The chemical problem here is to cover a largely helical surface where nonpolar side chains sit among charges of both signs. A binder has to bury the greasy parts while leaving each charge with water or a partner. The target is a FaeA/PapI family transcriptional regulator from Aeromonas hydrophila, possibly one domain of it.

Target sequence: MTTTKQQRTRCSCMRRDIVAFLATCPAPATTAEVGKALNISVYSARYQLRCLALAGVVQELNRGKGAKIRWTVCRD

The binder is a nanobody, numbered sequentially rather than by an antibody scheme, and it starts as: QVQLVESGGGLVQAGGSLRLSCAASGFTSSSTSVAWYRQAPGKEREWVAAILGPGNYTKYADSVKGRFTISRDNAKNTVYLQMNSLKPEDTAVYYCYVYYGKEYWGQGTQVTVSA

The two are predicted to dock like this:
């Protein structure tokens, strides 16, 4: 199996799909919602979202103490 | 170039059904997220339903839950909105929406539900 090539291709598509999902949601989404939409684990979703946030593509929203982290697309 | 074309709108009596289509072109993935919005005269555009990501996660506004069903046909690169048990308050122009680098909207299709 060609796992390394498929893994890189899947990660690239995954990040594109995360951005499309966040832009299409009616409100900022939790990490778990991203995982469900992409059919990936919450762990993978968190990793990808943190990478996208470091790249300035998405942003983490803090809604107060104890609230789950929510994500949205950075808009120009 | 990304294009979205809605069709299937029309005039129907309350309690009736319509199926809207959103035919997409200009992007290579049929697994992206697609939403339907609607706008009634004098009101702001409101989100109605979405089919989200390659997992085909569906979400609905509370006002349409149980009556509307979103689905997609990857072979035709088309997303459908099946609208059942229509009410006069469902009267609006319906738009499909994608984000693919930027926002893309269709031209809209009119749905009119008479009492």
């Amino acid at each position: 199996m060609t796992t390394t090539k498929q893994q890189r291709t899947r990660c690239s598509c995954m990040r594109r799909d995360i951005v499309a999902f966040l832009a299409t949601c009616p409100a900022p989404a939790t990490t778990a919602e991203v995982g469900k939409a992409l059919n990936i684990s919450v762990y993978s979703a968190r990793y990808q979202l943190r990478c996208l946030a470091l790249a300035g593509v998405v942003q983490e929203l803090n809604r107060g103490k104890g609230a789950k982290i929510r994500w949205t697309v950075c808009r120009d | 170039q990304v294009q979205l074309v809605e069709s299937g709108g029309g005039l129907v009596q309350a309690g009736g059904s319509l199926r809207l289509s959103c035919a997409a072109s200009g992007f290579t993935s049929s697994s992206t997220s697609v939403a339907w919005y609607r706008q009634a005269p004098g009101k702001e555009r409101e989100w109605v339903a979405a089919i989200l990501g390659p997992g085909n996660y569906t979400k609905y506004a509370d006002s349409v839950k149980g009556r509307f069903t979103i689905s997609r046909d990857n072979a035709k690169n088309t997303v459908y909105l099946q609208m059942n048990s229509l009410k006069p308050e469902d009267t609006a122009v319906y738009y499909c929406y994608v984000y693919y680098g930027k926002e893309y909207w269709g031209q809209g299709t009119q749905v009119t539900v008479s009492a």

Every structure and binding outcome here is a computational prediction, and none is measured. Each design modifies the best design so far and is compared with it, and only improvements carry forward.

## Design 1: positions 34, 54 and 57

Assuming the binder acquires V34→T, P54→V and Y57→R, the complex is predicted to be less stable. Originally, binder P54 rests against target L38, Y57 lies against target K36 and A37, and V34 only grazes target T24. The variant has no reliable pose. Arginine near target K36 could be repelled, but no single mutation can be blamed. The starting design stays.

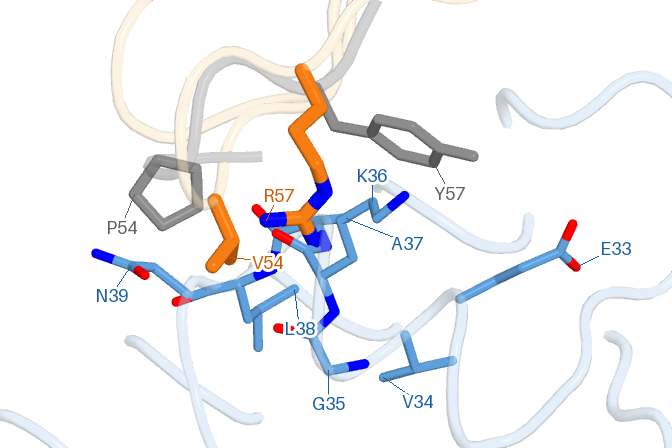
Y57→R and P54→V laid onto the earlier pose near target K36, A37 and L38, with old side chains gray, new ones orange and target residues blue. The close-ups each come from a single predicted structure, whose polar contacts are dashed; some don't hold up in repeat predictions, and the text doesn't count them.

## Design 2: positions 52, 57 and 100

With L52→Y, Y57→S and Y100→L, predicted engagement with the target likely intensifies. Binder Y52 covers target F21, T24 and C25, as leucine did, and binder A35 gains contact with target T24. Meanwhile, S57 lets go of target K36 and A37, and L100 hardly reaches target R16. Better packing around target T24 may outweigh those losses. All three mutations carry forward.

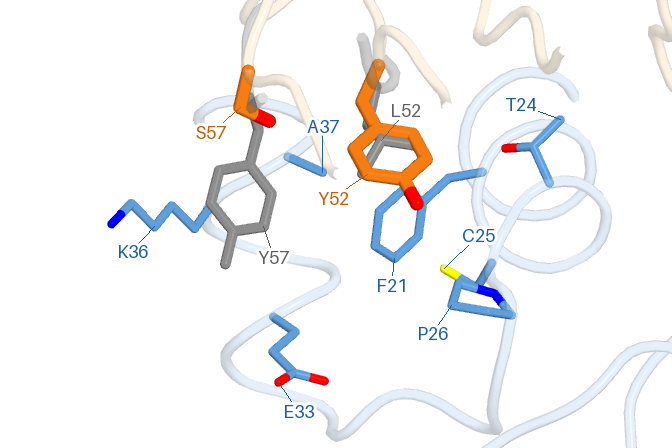
L52→Y and Y57→S near target F21, T24, C25, K36 and A37.

## Design 3: positions 54, 99 and 100

Modelling P54→F, Y99→K and L100→W suggests poorer binding. Binder F54 still meets target L38, K99 keeps target V19 and A23 while adding V73, and W100 lies against target R16. However, the backbone hydrogen bond between binder G55 and target A37 disappears. Replacing the rigid proline may reshape CDR2, though that mutation is not isolated. None is kept.

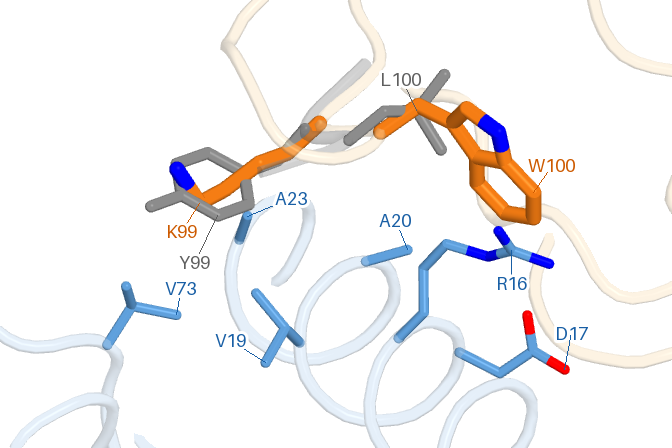
Y99→K and L100→W near target R16, V19, A23 and V73.

## Design 4: positions 32, 52 and 99

In this model, T32→A, Y52→W and Y99→F appear to leave the nanobody much worse at binding. Beforehand, binder Y52 covers target F21, T24 and C25, Y99 covers target V19 and A23, and T32 skims target A20. The variant cannot be placed with confidence and is dropped. Tryptophan may be too bulky, or a lost hydroxyl may matter.

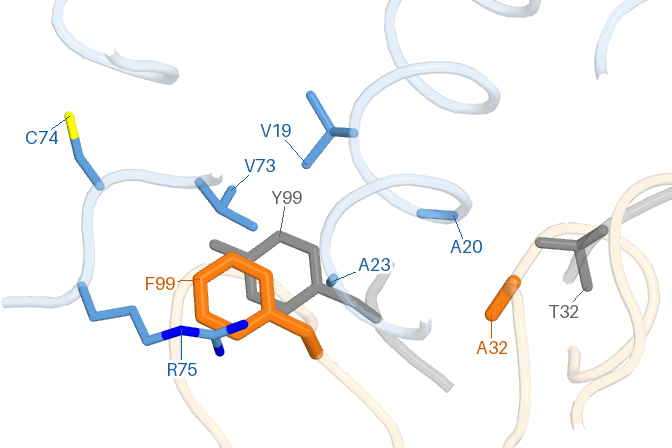
Y99→F and T32→A near target V19, A20 and A23.

## Design 5: positions 52, 57 and 100

The Y52→A, S57→Y and L100→R variant shows better predicted binding. Binder A52 gives up target T24 and C25 but touches F21 and A37. The restored Y57 covers target F21, K36 and A37, and binder S33 also reaches F21. A small residue at 52 plausibly lets its neighbours close around that ring. Binder R100 lies against target R16 despite their like charges. This becomes the best design so far.

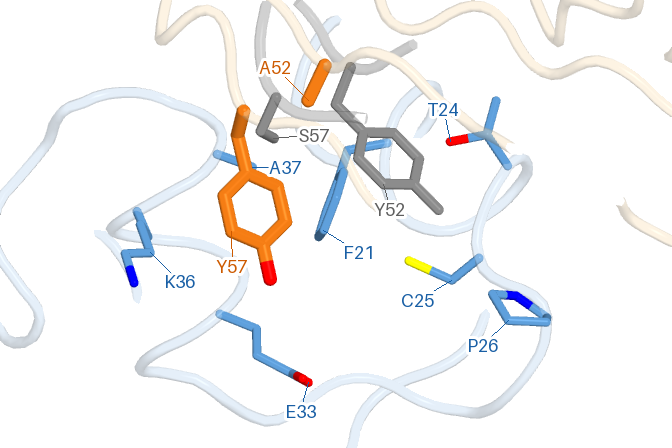
Y52→A and S57→Y near target F21, T24, K36 and A37.

## Design 6: positions 35 and 57

If the binder takes on A35→T and Y57→D, the complex is expected to be far less stable. Binder A35 ordinarily sits against target T24, and Y57 against target F21, K36 and A37. No dependable pose emerges afterwards. Threonine may crowd a tight spot, while aspartate offers charge where a ring provided nonpolar cover. Both are discarded.

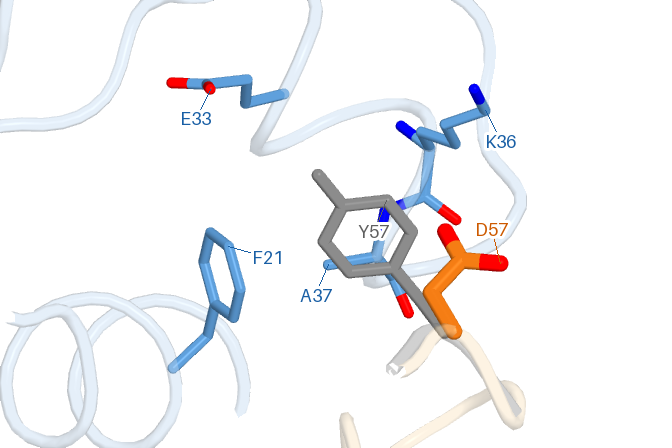
Y57→D laid onto the earlier pose near target F21, E33, K36 and A37.

## Design 7: positions 31, 53 and 55

With S31→A, G53→S and G55→D, modelled engagement likely fades sharply. Binder positions 31 and 53 remain marginal contacts. D55 trades the backbone hydrogen bond to target A37 for a hydrogen bond and packing with target N39. Binder S33 also loses target F21, and R100 loses target R16. The glycines may allow a loop shape that seats the whole binder. Nothing carries forward.

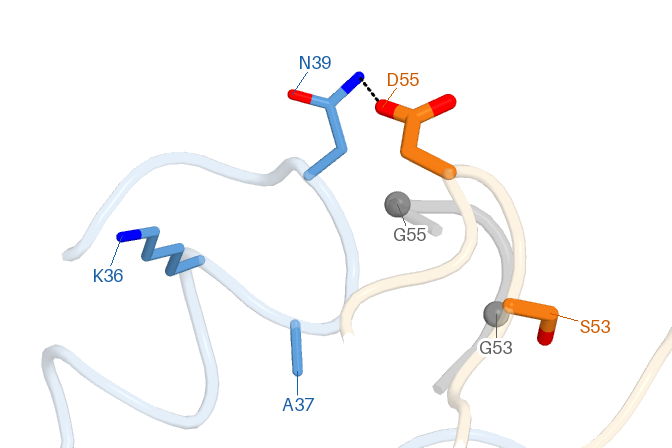
G55→D and G53→S near target K36, A37 and N39.

## Design 8: positions 32 and 97

The calculation for T32→R and Y97→N suggests much poorer binding. Binder T32 only brushes target D17 and A20, whereas Y97 rests on target A23 and T24. The variant's placement is uncertain, so lost aromatic packing and crowding by arginine both remain possible causes. Design 5 stands.

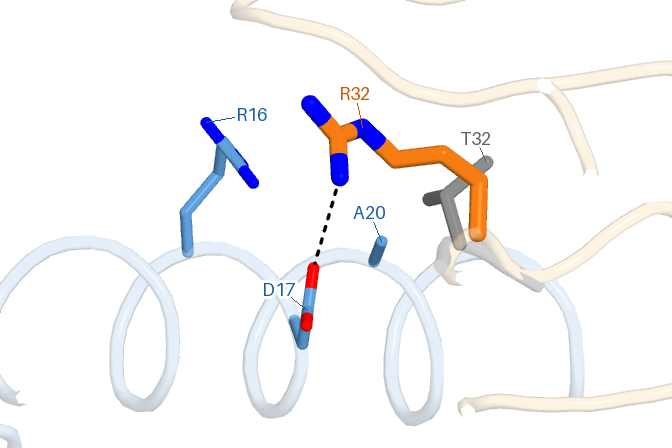
T32→R near target R16, D17 and A20.

## Design 9: positions 31, 32 and 57

As modelled, S31→T, T32→L and Y57→F appear to leave the nanobody no better or worse at binding. Binder F57 keeps target F21, K36 and A37 and adds E33, suggesting that the ring matters more than the hydroxyl. Binder positions 31 and 32 lose their faint contacts, and S33 loses target T24. Design 5 is retained.

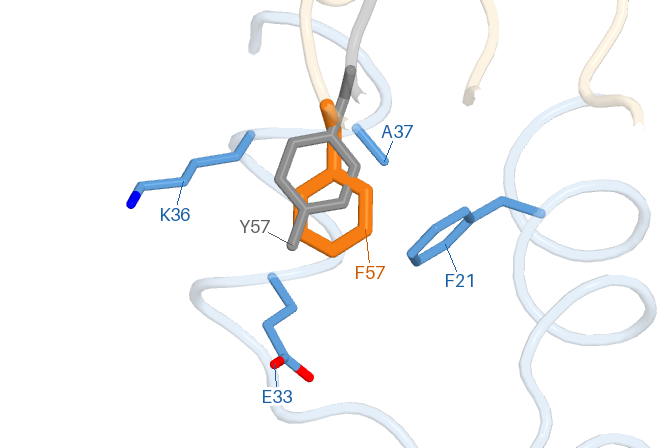
Y57→F near target F21, E33, K36 and A37.

## Design 10: positions 31, 33 and 100

The S31→Y, S33→P and R100→Y variant shows far poorer computed binding. Binder P33 adds target A20 to F21 and T24, but Y31 and Y100 scarcely reach target D17 and R16, respectively. Binder A52 loses target F21, and G55 loses its bond to target A37. Proline may distort CDR1 and displace neighbouring CDR2. The set is dropped.

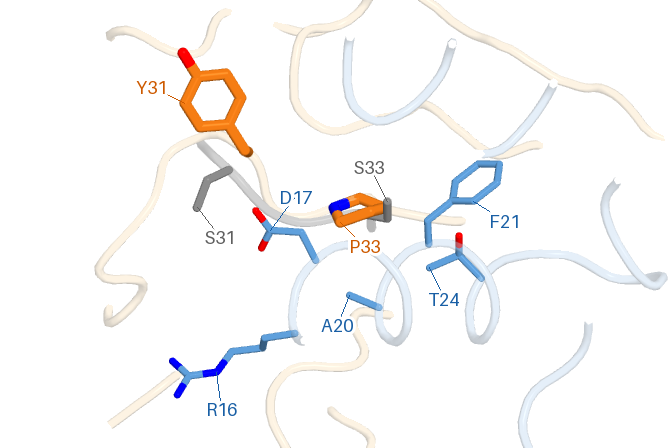
S33→P and S31→Y near target D17, A20, F21 and T24.

## Design 11: positions 33, 53 and 99

Under S33→Y, G53→T and Y99→N, interaction is predicted to be strongly disfavoured. Binder Y33 spreads beyond target F21 and T24 to D17, A20 and L38, while T53 makes no consistent contact. N99 loses target V19 but gains a backbone hydrogen bond with target T24. Binder W47 loses its own bond to that residue, and R100 leaves target R16. The large ring may push the binder into a poorer fit despite the new contacts. None is kept.

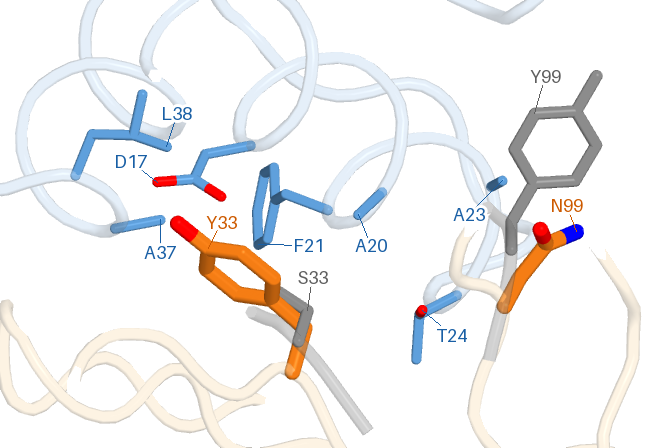
S33→Y and Y99→N near target A20, F21, A23 and T24.

## Design 12: positions 33 and 34

Assuming the binder acquires S33→A and V34→T, the modelled complex is less stable. Binder A33 meets target F21 and T24 as serine did, and position 34 still just grazes target T24. The contacts do not explain the decline, and Design 5 stays.

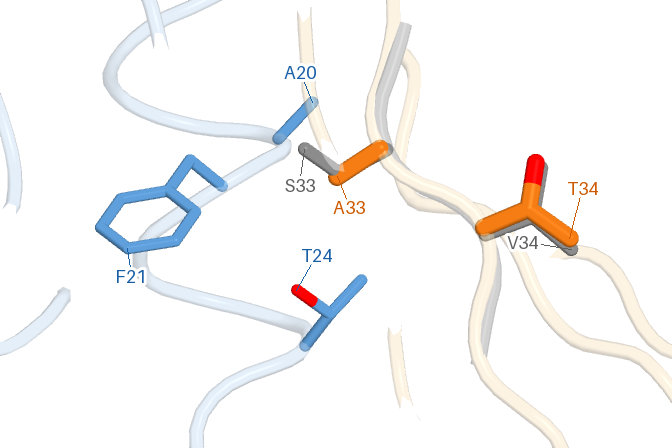
S33→A and V34→T near target A20, F21 and T24.

## Design 13: positions 33, 55 and 100

With S33→F, G55→V and R100→A, predicted engagement likely falls steeply. The original residues supply packing against target F21 and T24, a backbone bond to target A37, and contact with target R16, respectively. No trustworthy pose remains. Bulk at binder positions 33 and 55 is a plausible cause, and the set is discarded.

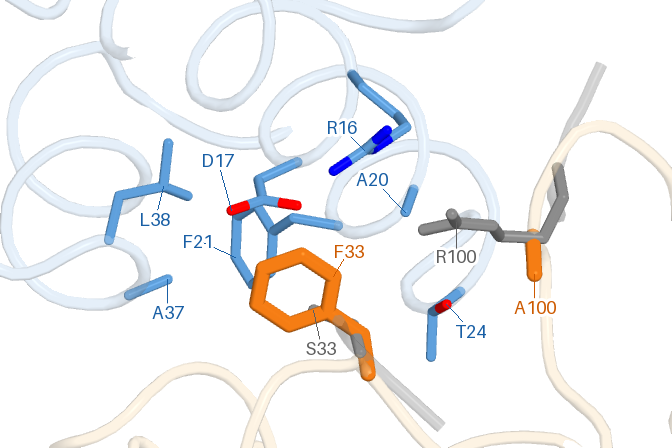
S33→F and R100→A near target R16, F21 and T24.

## Design 14: positions 33 and 103

Modelling S33→A and E103→D suggests better binding. Binder A33 keeps target F21 and T24. D103 forms a salt bridge with target R75, which glutamate hardly touched, and binder Y97 gains a hydrogen bond to the same arginine, although G55 loses its bond to target A37. Since S33→A also appears in Design 12, the shorter acid is the likelier contributor, but it is never tested alone. Both carry forward.

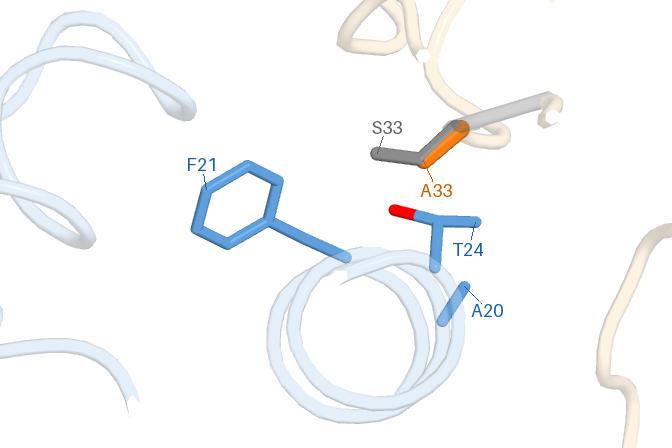
S33→A near target A20, F21 and T24.

## Design 15: positions 35 and 97

In this model, A35→P and Y97→H appear to leave the nanobody much worse at binding. Beforehand, both binder residues touch target T24, and Y97 also engages target A23 and R75. The variant has no convincing pose. Proline may disrupt the binder's strand, and histidine may lack tyrosine's reach. Neither is kept.

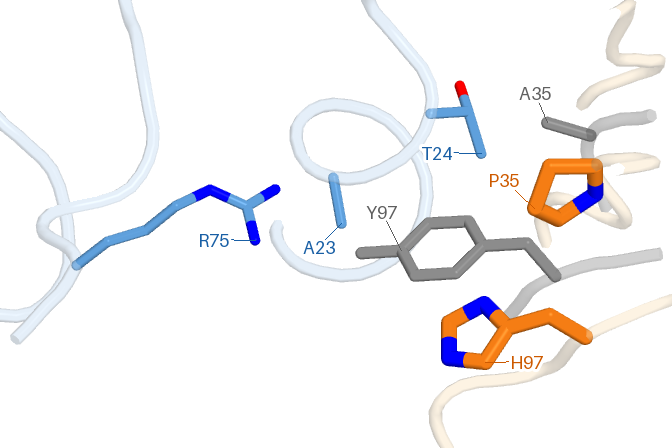
Y97→H and A35→P near target A23, T24 and R75.

## Design 16: positions 31 and 99

The S31→G and Y99→D variant shows poorer predicted binding. Glycine removes the hydrogen bond that binder S31 now makes to target D17. D99 keeps target A23 but loses V19 and V73, and binder Y97 loses its bond to target R75. A short, charged side chain probably suits this nonpolar patch poorly. Both are dropped.

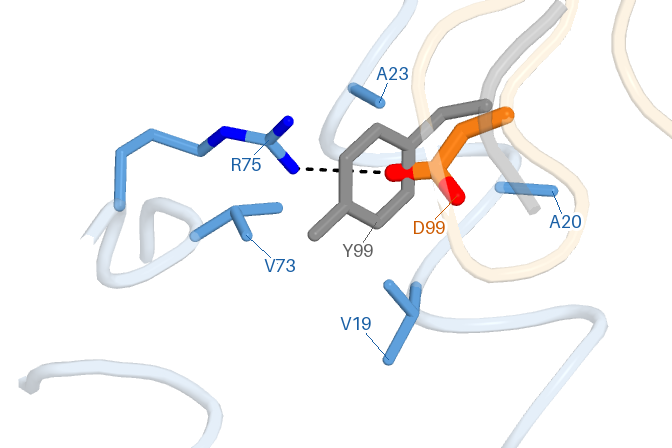
Y99→D near target V19, A23, V73 and R75.

## What the target wants

Design 14 is the best overall, with far better predicted binding than the start and a moderately confident interface. Its net mutations are S33→A, L52→A, Y100→R and E103→D.

Final sequence: QVQLVESGGGLVQAGGSLRLSCAASGFTSSSTAVAWYRQAPGKEREWVAAIAGPGNYTKYADSVKGRFTISRDNAKNTVYLQMNSLKPEDTAVYYCYVYRGKDYWGQGTQVTVSA

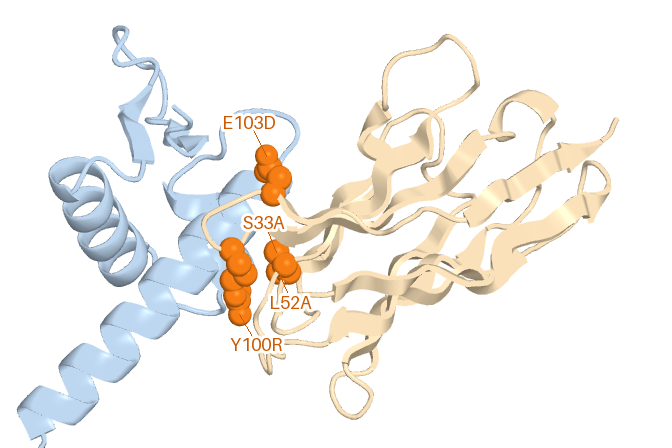
The final complex, with the target pale blue, the binder pale orange and side chains that differ from the start as orange spheres.

The predictions favour small binder residues at 33, 35 and 52 over the patch formed by target F21 and T24, with aromatics around them. Binder Y57, for which phenylalanine appears tolerable, covers target F21, K36 and A37. Y97 covers target A23 and T24, and Y99 covers target V19, A23 and V73. Framework W47 meets target P26 and the backbone of T24, while binder P54 rests on target L38.

At the rim, they favour complementary polar partners: binder K59 with target E33, D103 with target R75, and S31 and R100 with target D17. The salt bridge from R100 in the final model may offset its closeness to target R16.

They disfavour designs with bulk at binder position 33, proline at 33 or 35, charge at 57, replacements for the glycines at 53 and 55, or loss of the tyrosines at 97 and 99. Those mutations all come in combinations, so treat each warning as an inference.